# Designing a minibinder for a Myxococcaceae DUSAM domain

The binder covers a mostly helical surface of a DUSAM domain-containing protein from Myxococcaceae. This surface takes in the target's N-terminus, an acidic stretch of the adjoining helix, a helix lined with serines and arginines, and hydrophobic side chains near the C-terminus.

Target sequence: MPDQRDWDAVSDLDRDLRNGTALEITEELRDLLRRTAVDVAIPAAEAERALQREADAATLTTEVARRIREGSRRLSRALTESTRRQEAGDMNGARQALRDAQAVEVVPLYVDIAQIQLESLDGD

Starting binder, 93 residues: DEARERIFDAAEAALENGEDPADAIFSALAEMGIESEDEIIELFSQFDLSSLTELLAIVEEANGDEDDDDDSEERARKVRRLQQLMALLKRRR

In silico complex, binder last:
Amino acid sequence: MPDQRDWDAVSDLDRDLRNGTALEITEELRDLLRRTAVDVAIPAAEAERALQREADAATLTTEVARRIREGSRRLSRALTESTRRQEAGDMNGARQALRDAQAVEVVPLYVDIAQIQLESLDGD
Amino acid sequence: DEARERIFDAAEAALENGEDPADAIFSALAEMGIESEDEIIELFSQFDLSSLTELLAIVEEANGDEDDDDDSEERARKVRRLQQLMALLKRRR
Repeated sequence: MPDQRDWDAVSDLDRDLRNGTALEITEELRDLLRRTAVDVAIPAAEAERALQREADAATLTTEVARRIREGSRRLSRALTESTRRQEAGDMNGARQALRDAQAVEVVPLYVDIAQIQLESLDGD
Repeated sequence: DEARERIFDAAEAALENGEDPADAIFSALAEMGIESEDEIIELFSQFDLSSLTELLAIVEEANGDEDDDDDSEERARKVRRLQQLMALLKRRR
């Protein structure tokens, strides 16, 4: 289970980068990026390579934050649309909204949540 | 069920007033003395998964597409907390 404090921290760093603040490459930052890269399905070897240079670490931070933000939005939209279709009696459409989101998602947490809701709909 | 109504009433009132429903949800939980992860999971396990999905829909309706301001990141954090609660509820089953 990802630590949401880690996800908050990397998202804050991404915002700082967009506002022109340079990253300080500390061991704390390296550990944060190692954990959060795994959380969002970035291979560990790729993350380690990125940690060798400040510019690459900044790129990694931004990509991690992007996967977190875009995956969260994709999931929320899929859950909302699935609920709307369910309330309208369109159960196949409700399932399809969730499957469509899963098909494009790489972040394991968001894939798992969509699957949980799919299994709930199938048990009805 | 009274807890469920308090949480939904808070979220819906915030939506009607142009306020942040996610903030209202977590404020209502705090007012009921429910702040730890385990306490929140226990409460929502009494509702069901569809209740949490509905709360996320209310939050999503309020957020719109506000990528460019600082408030959107705070809203995103609260959304992620609610999303993670869904995954944690599965672990309890």

All structures and binding changes here are computed predictions, not measurements. Each round mutates the parent sequence, meaning the best design so far, and is compared with it. Mutations always refer to the binder.

## Round 1: R77Q, R81H

The affinity prediction for R77Q with R81H is a large decline from the parent sequence. Binder Arg77, in helix 5, forms salt bridges with target Asp8 and Asp12, while binder Arg81 has no steady contact. The variant cannot be placed reliably on the target, so its contacts are unknown. Removing a positive charge facing the aspartates is a plausible cause, and the parent stays.

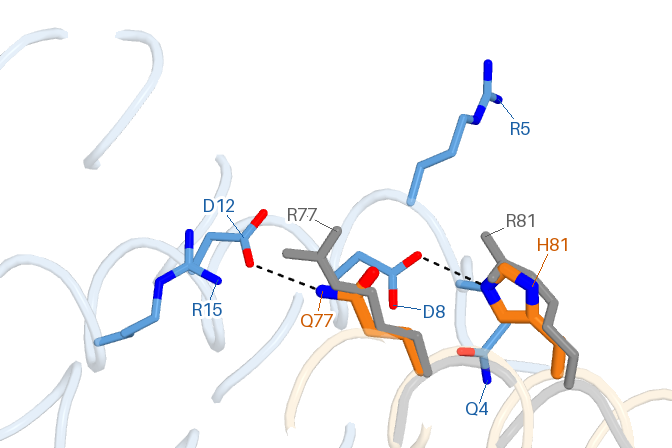
R77Q and R81H near target Asp8, Asp12 and Arg15, with old side chains in gray, new ones in orange and target residues in blue. Dashes in these pictures mark polar contacts in a single prediction; some don't hold up in repeat predictions, and the text doesn't count them.

## Round 2: D70I, R80K, L88I

D70I, R80K and L88I together are predicted to be strongly unfavorable for binding. Binder Arg80, in helix 5, pairs with target Asp8, hydrogen-bonds to Gln4 and rests against Trp7 and Ile68. Binder Leu88 touches target Met1, and loop residue Asp70 has no regular partner. No dependable binding arrangement emerges. Lysine keeps the charge but lacks arginine's flat, hydrogen-bonding guanidinium group, which may matter here. The parent is kept.

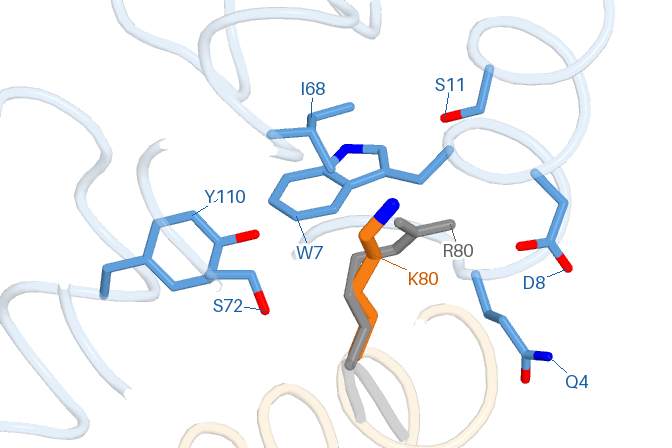
R80K among target Gln4, Trp7, Asp8 and Ile68.

## Round 3: E37D, D69E, A87Y

Versus the parent sequence, the variant with E37D, D69E and A87Y is predicted to bind much better. In helix 5, binder Ala87 reaches only target Met1, whereas tyrosine also lies against Asp112, Ile113 and Ile116. Binder position 37 remains out of contact, and Glu69 just grazes target Arg18.

Elsewhere, binder Glu60 gains contact with target Thr80 and binder Lys90 hydrogen-bonds to target Gln117, while binder Arg80 leaves target Trp7. An aromatic ring covering a largely hydrophobic patch is the likeliest explanation, though it is not tested alone. All three mutations enter the parent sequence.

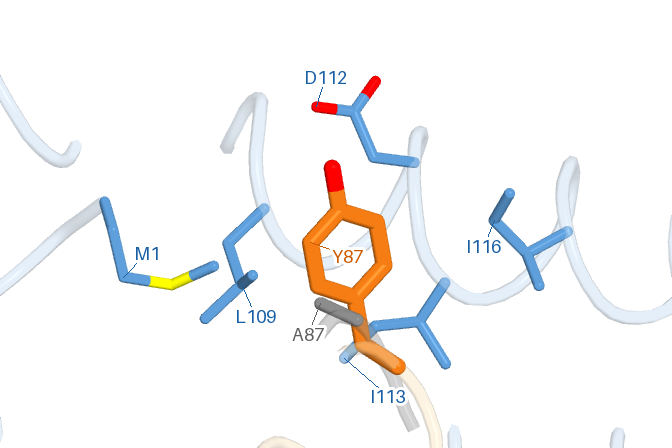
A87Y beside target Met1, Asp112, Ile113 and Ile116.

## Round 4: R77E, Y87A

With R77E and Y87A introduced, predicted affinity falls sharply. Binder Glu77 puts a negative charge beside target Asp8 and Asp12, where arginine forms salt bridges. Binder Ala87 keeps only target Met1, giving up the isoleucine patch. Charge repulsion and lost packing could each contribute, and neither mutation is kept.

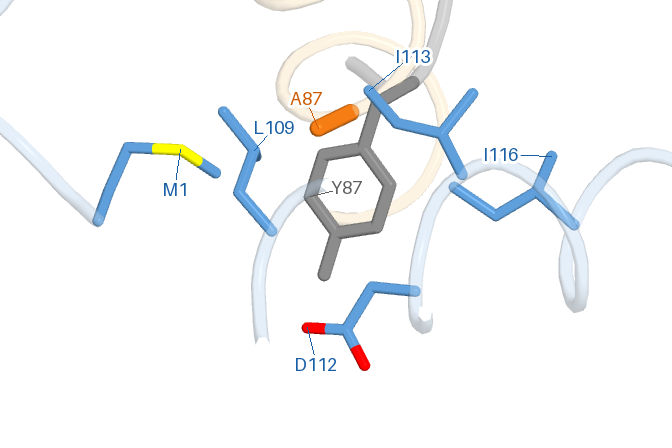
Y87A beside target Met1, Ile113 and Ile116.

## Round 5: L49Y, R80H

For L49Y with R80H, modelled affinity shows a large decline. Binder Tyr49, in a loop, makes fuller contact with target Ser120 than leucine does. Binder His80 touches target Trp7 and hydrogen-bonds to Tyr110, but loses the Asp8 salt bridge and Ile68 contact. A shorter, mostly neutral side chain seems a poor replacement for arginine, so the parent stands.

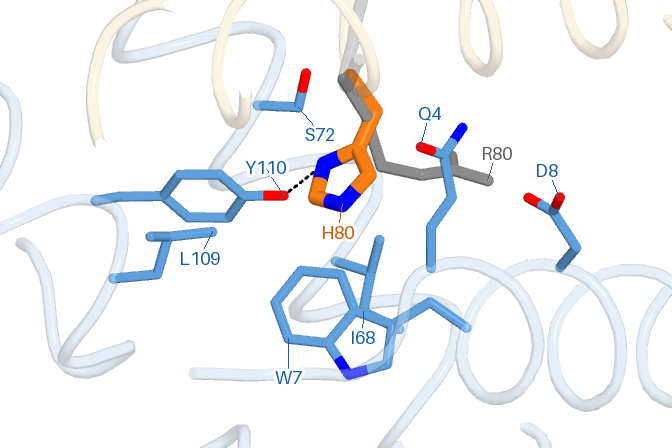
R80H near target Trp7, Asp8, Ile68 and Tyr110.

## Round 6: E69W, Q83Y, R91Y

The combination of E69W, Q83Y and R91Y is computed to be very unfavorable for binding. Binder Gln83, in helix 5, hydrogen-bonds to target Ser72 and Ser76. Tyrosine bonds to their backbone and adds packing on Tyr110 and Ile113, but loses the bonds to the serine side chains. Binder Trp69 settles on target Arg15 and Arg18, and binder Tyr91 on target Ile116. The added packing apparently does not make up for the altered polar fit, and the parent remains.

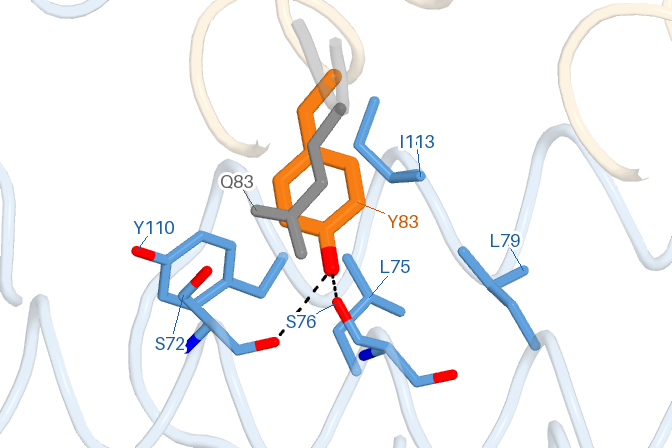
Q83Y among target Ser72, Ser76, Tyr110 and Ile113.

## Round 7: E60A, R80M

Compared with the parent, E60A with R80M is expected to bind much worse. Binder Glu60, in helix 4, lies across target Ser76, Arg77 and Thr80 and pairs with that arginine; alanine reaches only Ser76. Binder Met80 packs against target Ile68 and Ser72 but has no charge to offer Asp8. Either loss could matter, and both mutations are dropped.

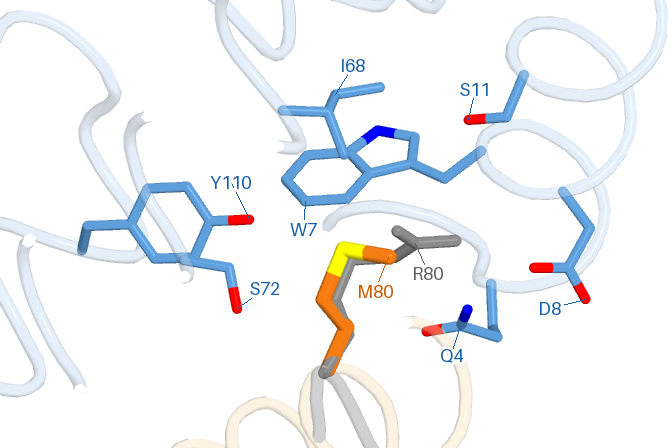
R80M near target Asp8, Ile68 and Ser72.

## Round 8: A57S, E66D, Q84A

With A57S, E66D and Q84A in place, predicted affinity holds about steady. Binder Ser57, in helix 4, touches target Thr80 as alanine does, and loop position 66 stays out of contact. In helix 5, binder Ala84 keeps target Gln4 but loses glutamine's contact with Met1 and its hydrogen bond to the Pro2 backbone. Those interactions therefore appear dispensable. The parent is retained.

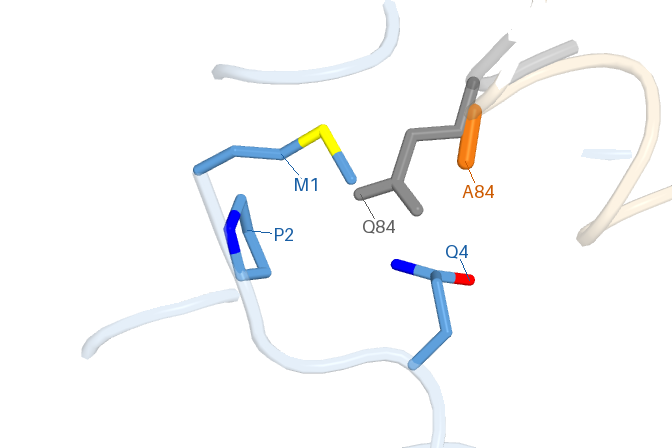
Q84A beside target Met1, Pro2 and Gln4.

## Round 9: E60Q, R77N, Y87K

The affinity forecast for E60Q, R77N and Y87K is a steep decline. The prediction settles on no reliable complex, so only the chemistry can guide interpretation. Binder positions 60 and 77 lose the charges behind their salt bridges, and position 87 presents a charged chain to the target's isoleucines in place of a ring. The effects cannot be separated, and the parent is unchanged.

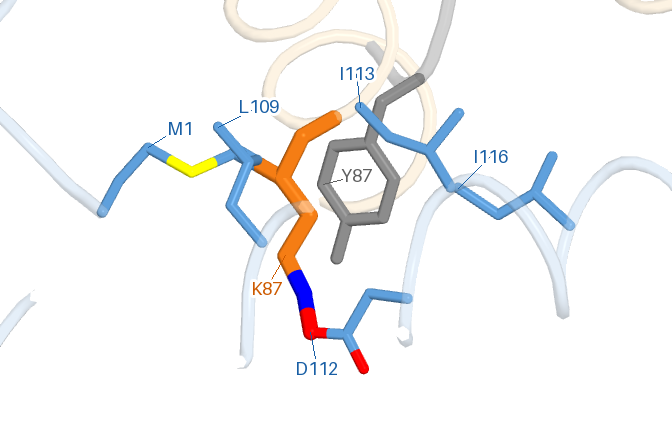
Y87K near target Asp112, Ile113 and Ile116.

## Round 10: Q84M, L88Y

Q84M with L88Y is modelled as strongly unfavorable for binding. Binder Met84 spreads over target Pro2, Asp3, Gln4, Trp7 and Leu109, while binder Tyr88 keeps target Met1 and hydrogen-bonds to the Pro2 backbone. However, the binder shifts, and its Gln83 loses both packing and a backbone hydrogen bond at target Ser72. Extra bulk at the target's N-terminus may displace helix 5. The parent stays.

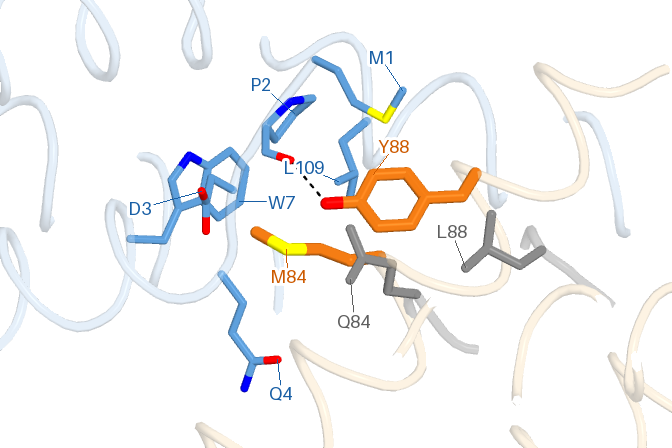
Q84M and L88Y around target Met1, Pro2, Gln4 and Trp7.

## Round 11: A57G, D67Q

Against the parent sequence, A57G with D67Q is predicted to bind far worse. Binder Gly57 no longer touches target Thr80, and glycine also tends to destabilize helices. In the binder's loop, Gln67 gives up aspartate's salt bridge to target Arg73. Both changes remove an interaction, so either may be responsible, and neither is kept.

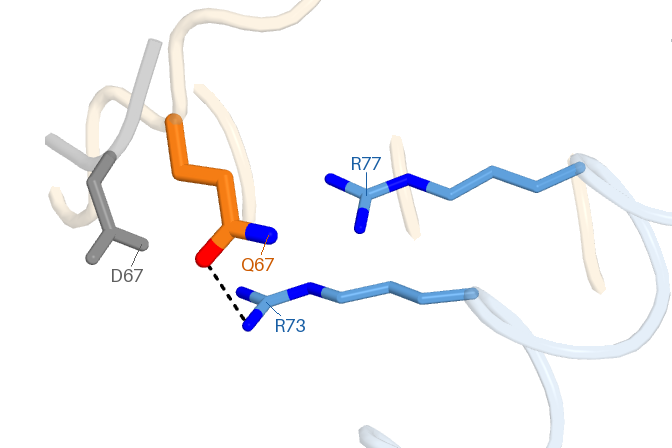
D67Q near target Arg73 and Arg77.

## Round 12: R80I, Y87F

With R80I and Y87F introduced, computed affinity drops substantially. Binder Phe87 retains tyrosine's packing partners and adds target Leu109. Binder Ile80 touches target Trp7 and Ser72 but loses the Asp8 salt bridge and Ile68 contact. This points toward position 80, although a role for the tyrosine hydroxyl cannot be excluded. The parent stands.

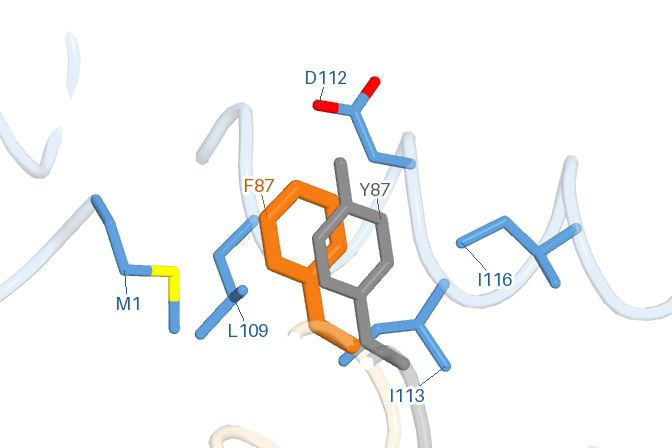
Y87F against target Met1, Leu109, Ile113 and Ile116.

## Round 13: L56F, E60P

Predicted affinity for L56F with E60P shows a large decline. Binder Leu56 only brushes target Leu79 and Thr80, and phenylalanine makes no steady contact. Binder Pro60 loses glutamate's contacts with target Ser76, Arg77 and Thr80. Proline cannot donate a backbone hydrogen bond and may distort helix 4. Both mutations are discarded.

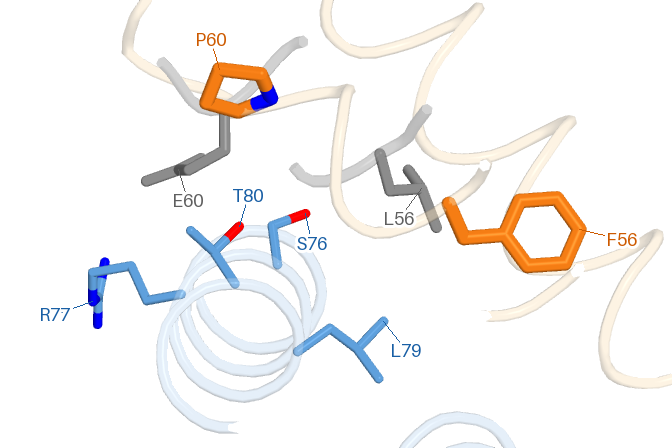
E60P and L56F near target Ser76, Arg77, Leu79 and Thr80.

## Round 14: E69M, R80K, M86A

E69M, R80K and M86A are expected to be highly unfavorable for binding. The variant's position on the target is too uncertain to read contacts. In the parent, binder Met86 rests on target Leu79 and Gln117, which alanine would struggle to reach, while Glu69 is peripheral. As in round 2, lysine replaces the arginine facing target Asp8, but again alongside other changes. The parent remains.

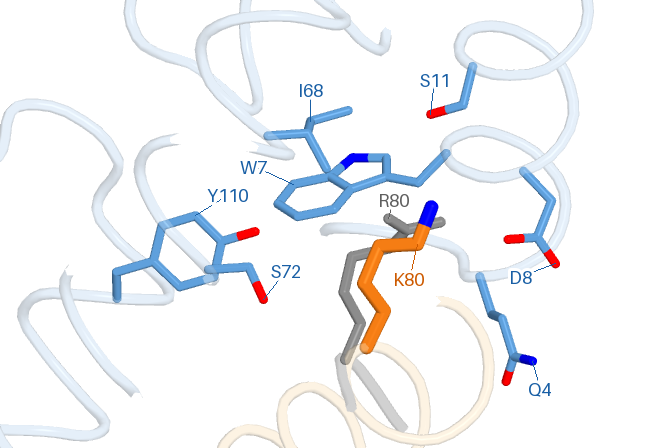
R80K near target Trp7, Asp8 and Ile68.

## Round 15: T53V, Q83N

Relative to the parent, T53V with Q83N is predicted to bind much worse. No trustworthy complex is obtained. Binder Thr53, in helix 4, only skims target Leu79, Thr83 and Gln117, whereas binder Gln83 is hydrogen-bonded to target Ser72 and Ser76. Asparagine keeps the amide but may be too short for those bonds. The parent is kept.

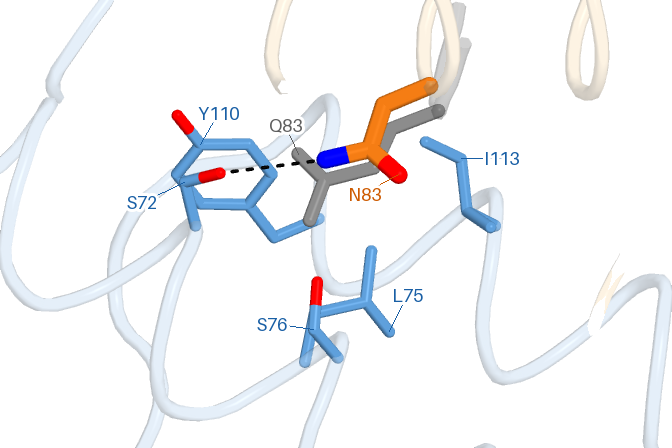
Q83N near target Ser72, Leu75 and Ser76.

## Round 16: L49V, Q83L, Y87Q

With L49V, Q83L and Y87Q introduced, modelled affinity falls a long way. Binder Leu83 still packs on target Ser72 and Leu75 but makes none of glutamine's hydrogen bonds. Binder Gln87 hydrogen-bonds to target Asp112 and reaches Leu109, yet loses Ile116. Binder Val49 drops a faint contact with target Ser120. Putting a nonpolar group at the serines and a polar one at the isoleucines probably mismatches both sites. The parent stays.

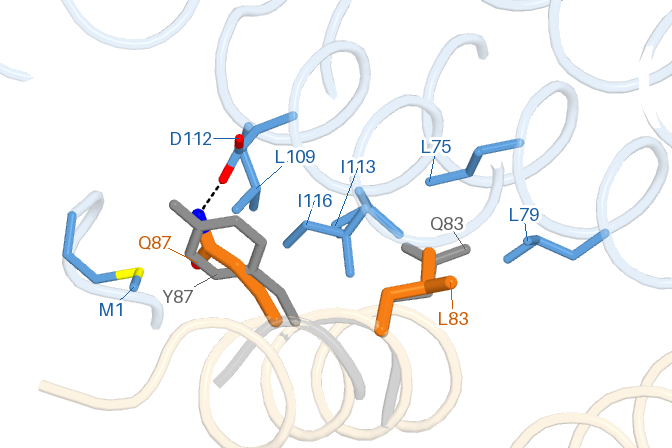
Y87Q and Q83L near target Leu75, Asp112, Ile113 and Ile116.

## Round 17: L49E, R77M

The affinity prediction for L49E with R77M is a decline from the parent sequence. Binder Glu49, like leucine, only grazes target Ser120. Binder Met77 still lies against target Asp8 but forms no salt bridge with it or Asp12. The missing charge is the likelier cause, and the retained packing may soften the loss. Neither mutation is carried forward.

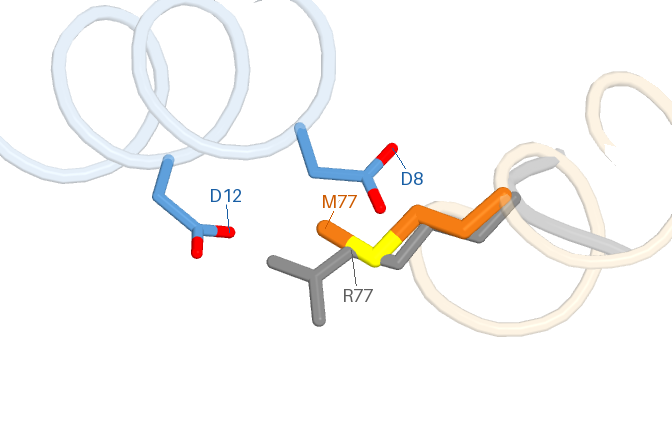
R77M beside target Asp8 and Asp12.

## Round 18: A57T, E60Q

A57T with E60Q is predicted to be favorable for binding. Binder Thr57 keeps the contact with target Thr80, using a larger side chain. Binder Gln60 stays on target Ser76 and Thr80 but lets go of Arg77, which now forms a salt bridge with binder Asp65. A better fit along helix 4 or this exchange of partners could explain the gain, though the contacts do not decide it. Both mutations are kept.

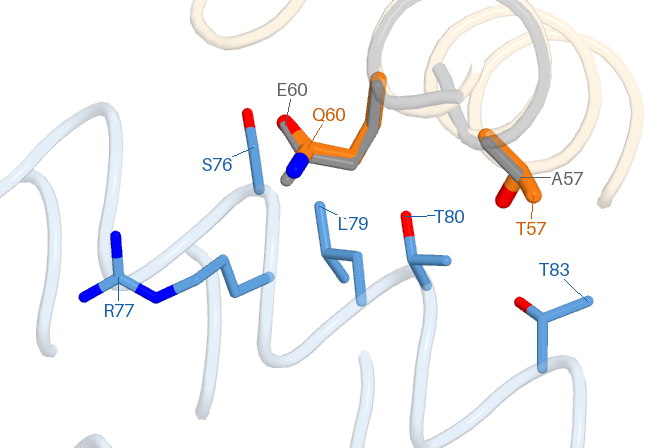
E60Q and A57T beside target Ser76, Arg77 and Thr80.

## The best design

The round 18 variant is the best overall, carrying E37D, A57T, E60Q, D69E and A87Y. It is predicted to bind far better than the starting design, with a confidently modelled interface.

Final sequence: DEARERIFDAAEAALENGEDPADAIFSALAEMGIESDDEIIELFSQFDLSSLTELLTIVQEANGDEDDEDDSEERARKVRRLQQLMYLLKRRR

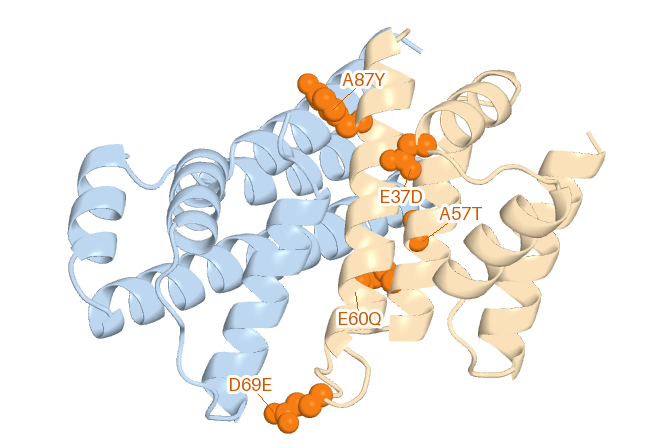
The final complex, with the target in pale blue, the binder in pale orange and side chains that differ from the start as orange spheres.

## What this target wants from a binder

Every round combines mutations, so preferences at single positions are inferences. The predictions favor an interface carried by binder helix 5, with arginines at 77 and 80 facing target Asp12 and Asp8. They favor glutamine at 83 for hydrogen bonds to target Ser72 and Ser76, and tyrosine at 87 over target Met1, Ile113 and Ile116. Binder Met86 and Lys90 extend this surface toward target Leu79 and Gln117.

In helix 4, the preferred pairing is Thr57 with Gln60, against target Ser76 and Thr80. Binder loop residues Asp65 and Asp67 supply negative charges for target Arg77 and Arg73. Binder position 84 appears to tolerate a small side chain.

The predictions argue against replacing either helix 5 arginine at 77 or 80, even with lysine at 80, against changing the length or polarity of Gln83, and against losing the ring at 87. They also disfavor glycine at 57, proline at 60, and added bulk at 84 and 88 together, even when it creates new contacts.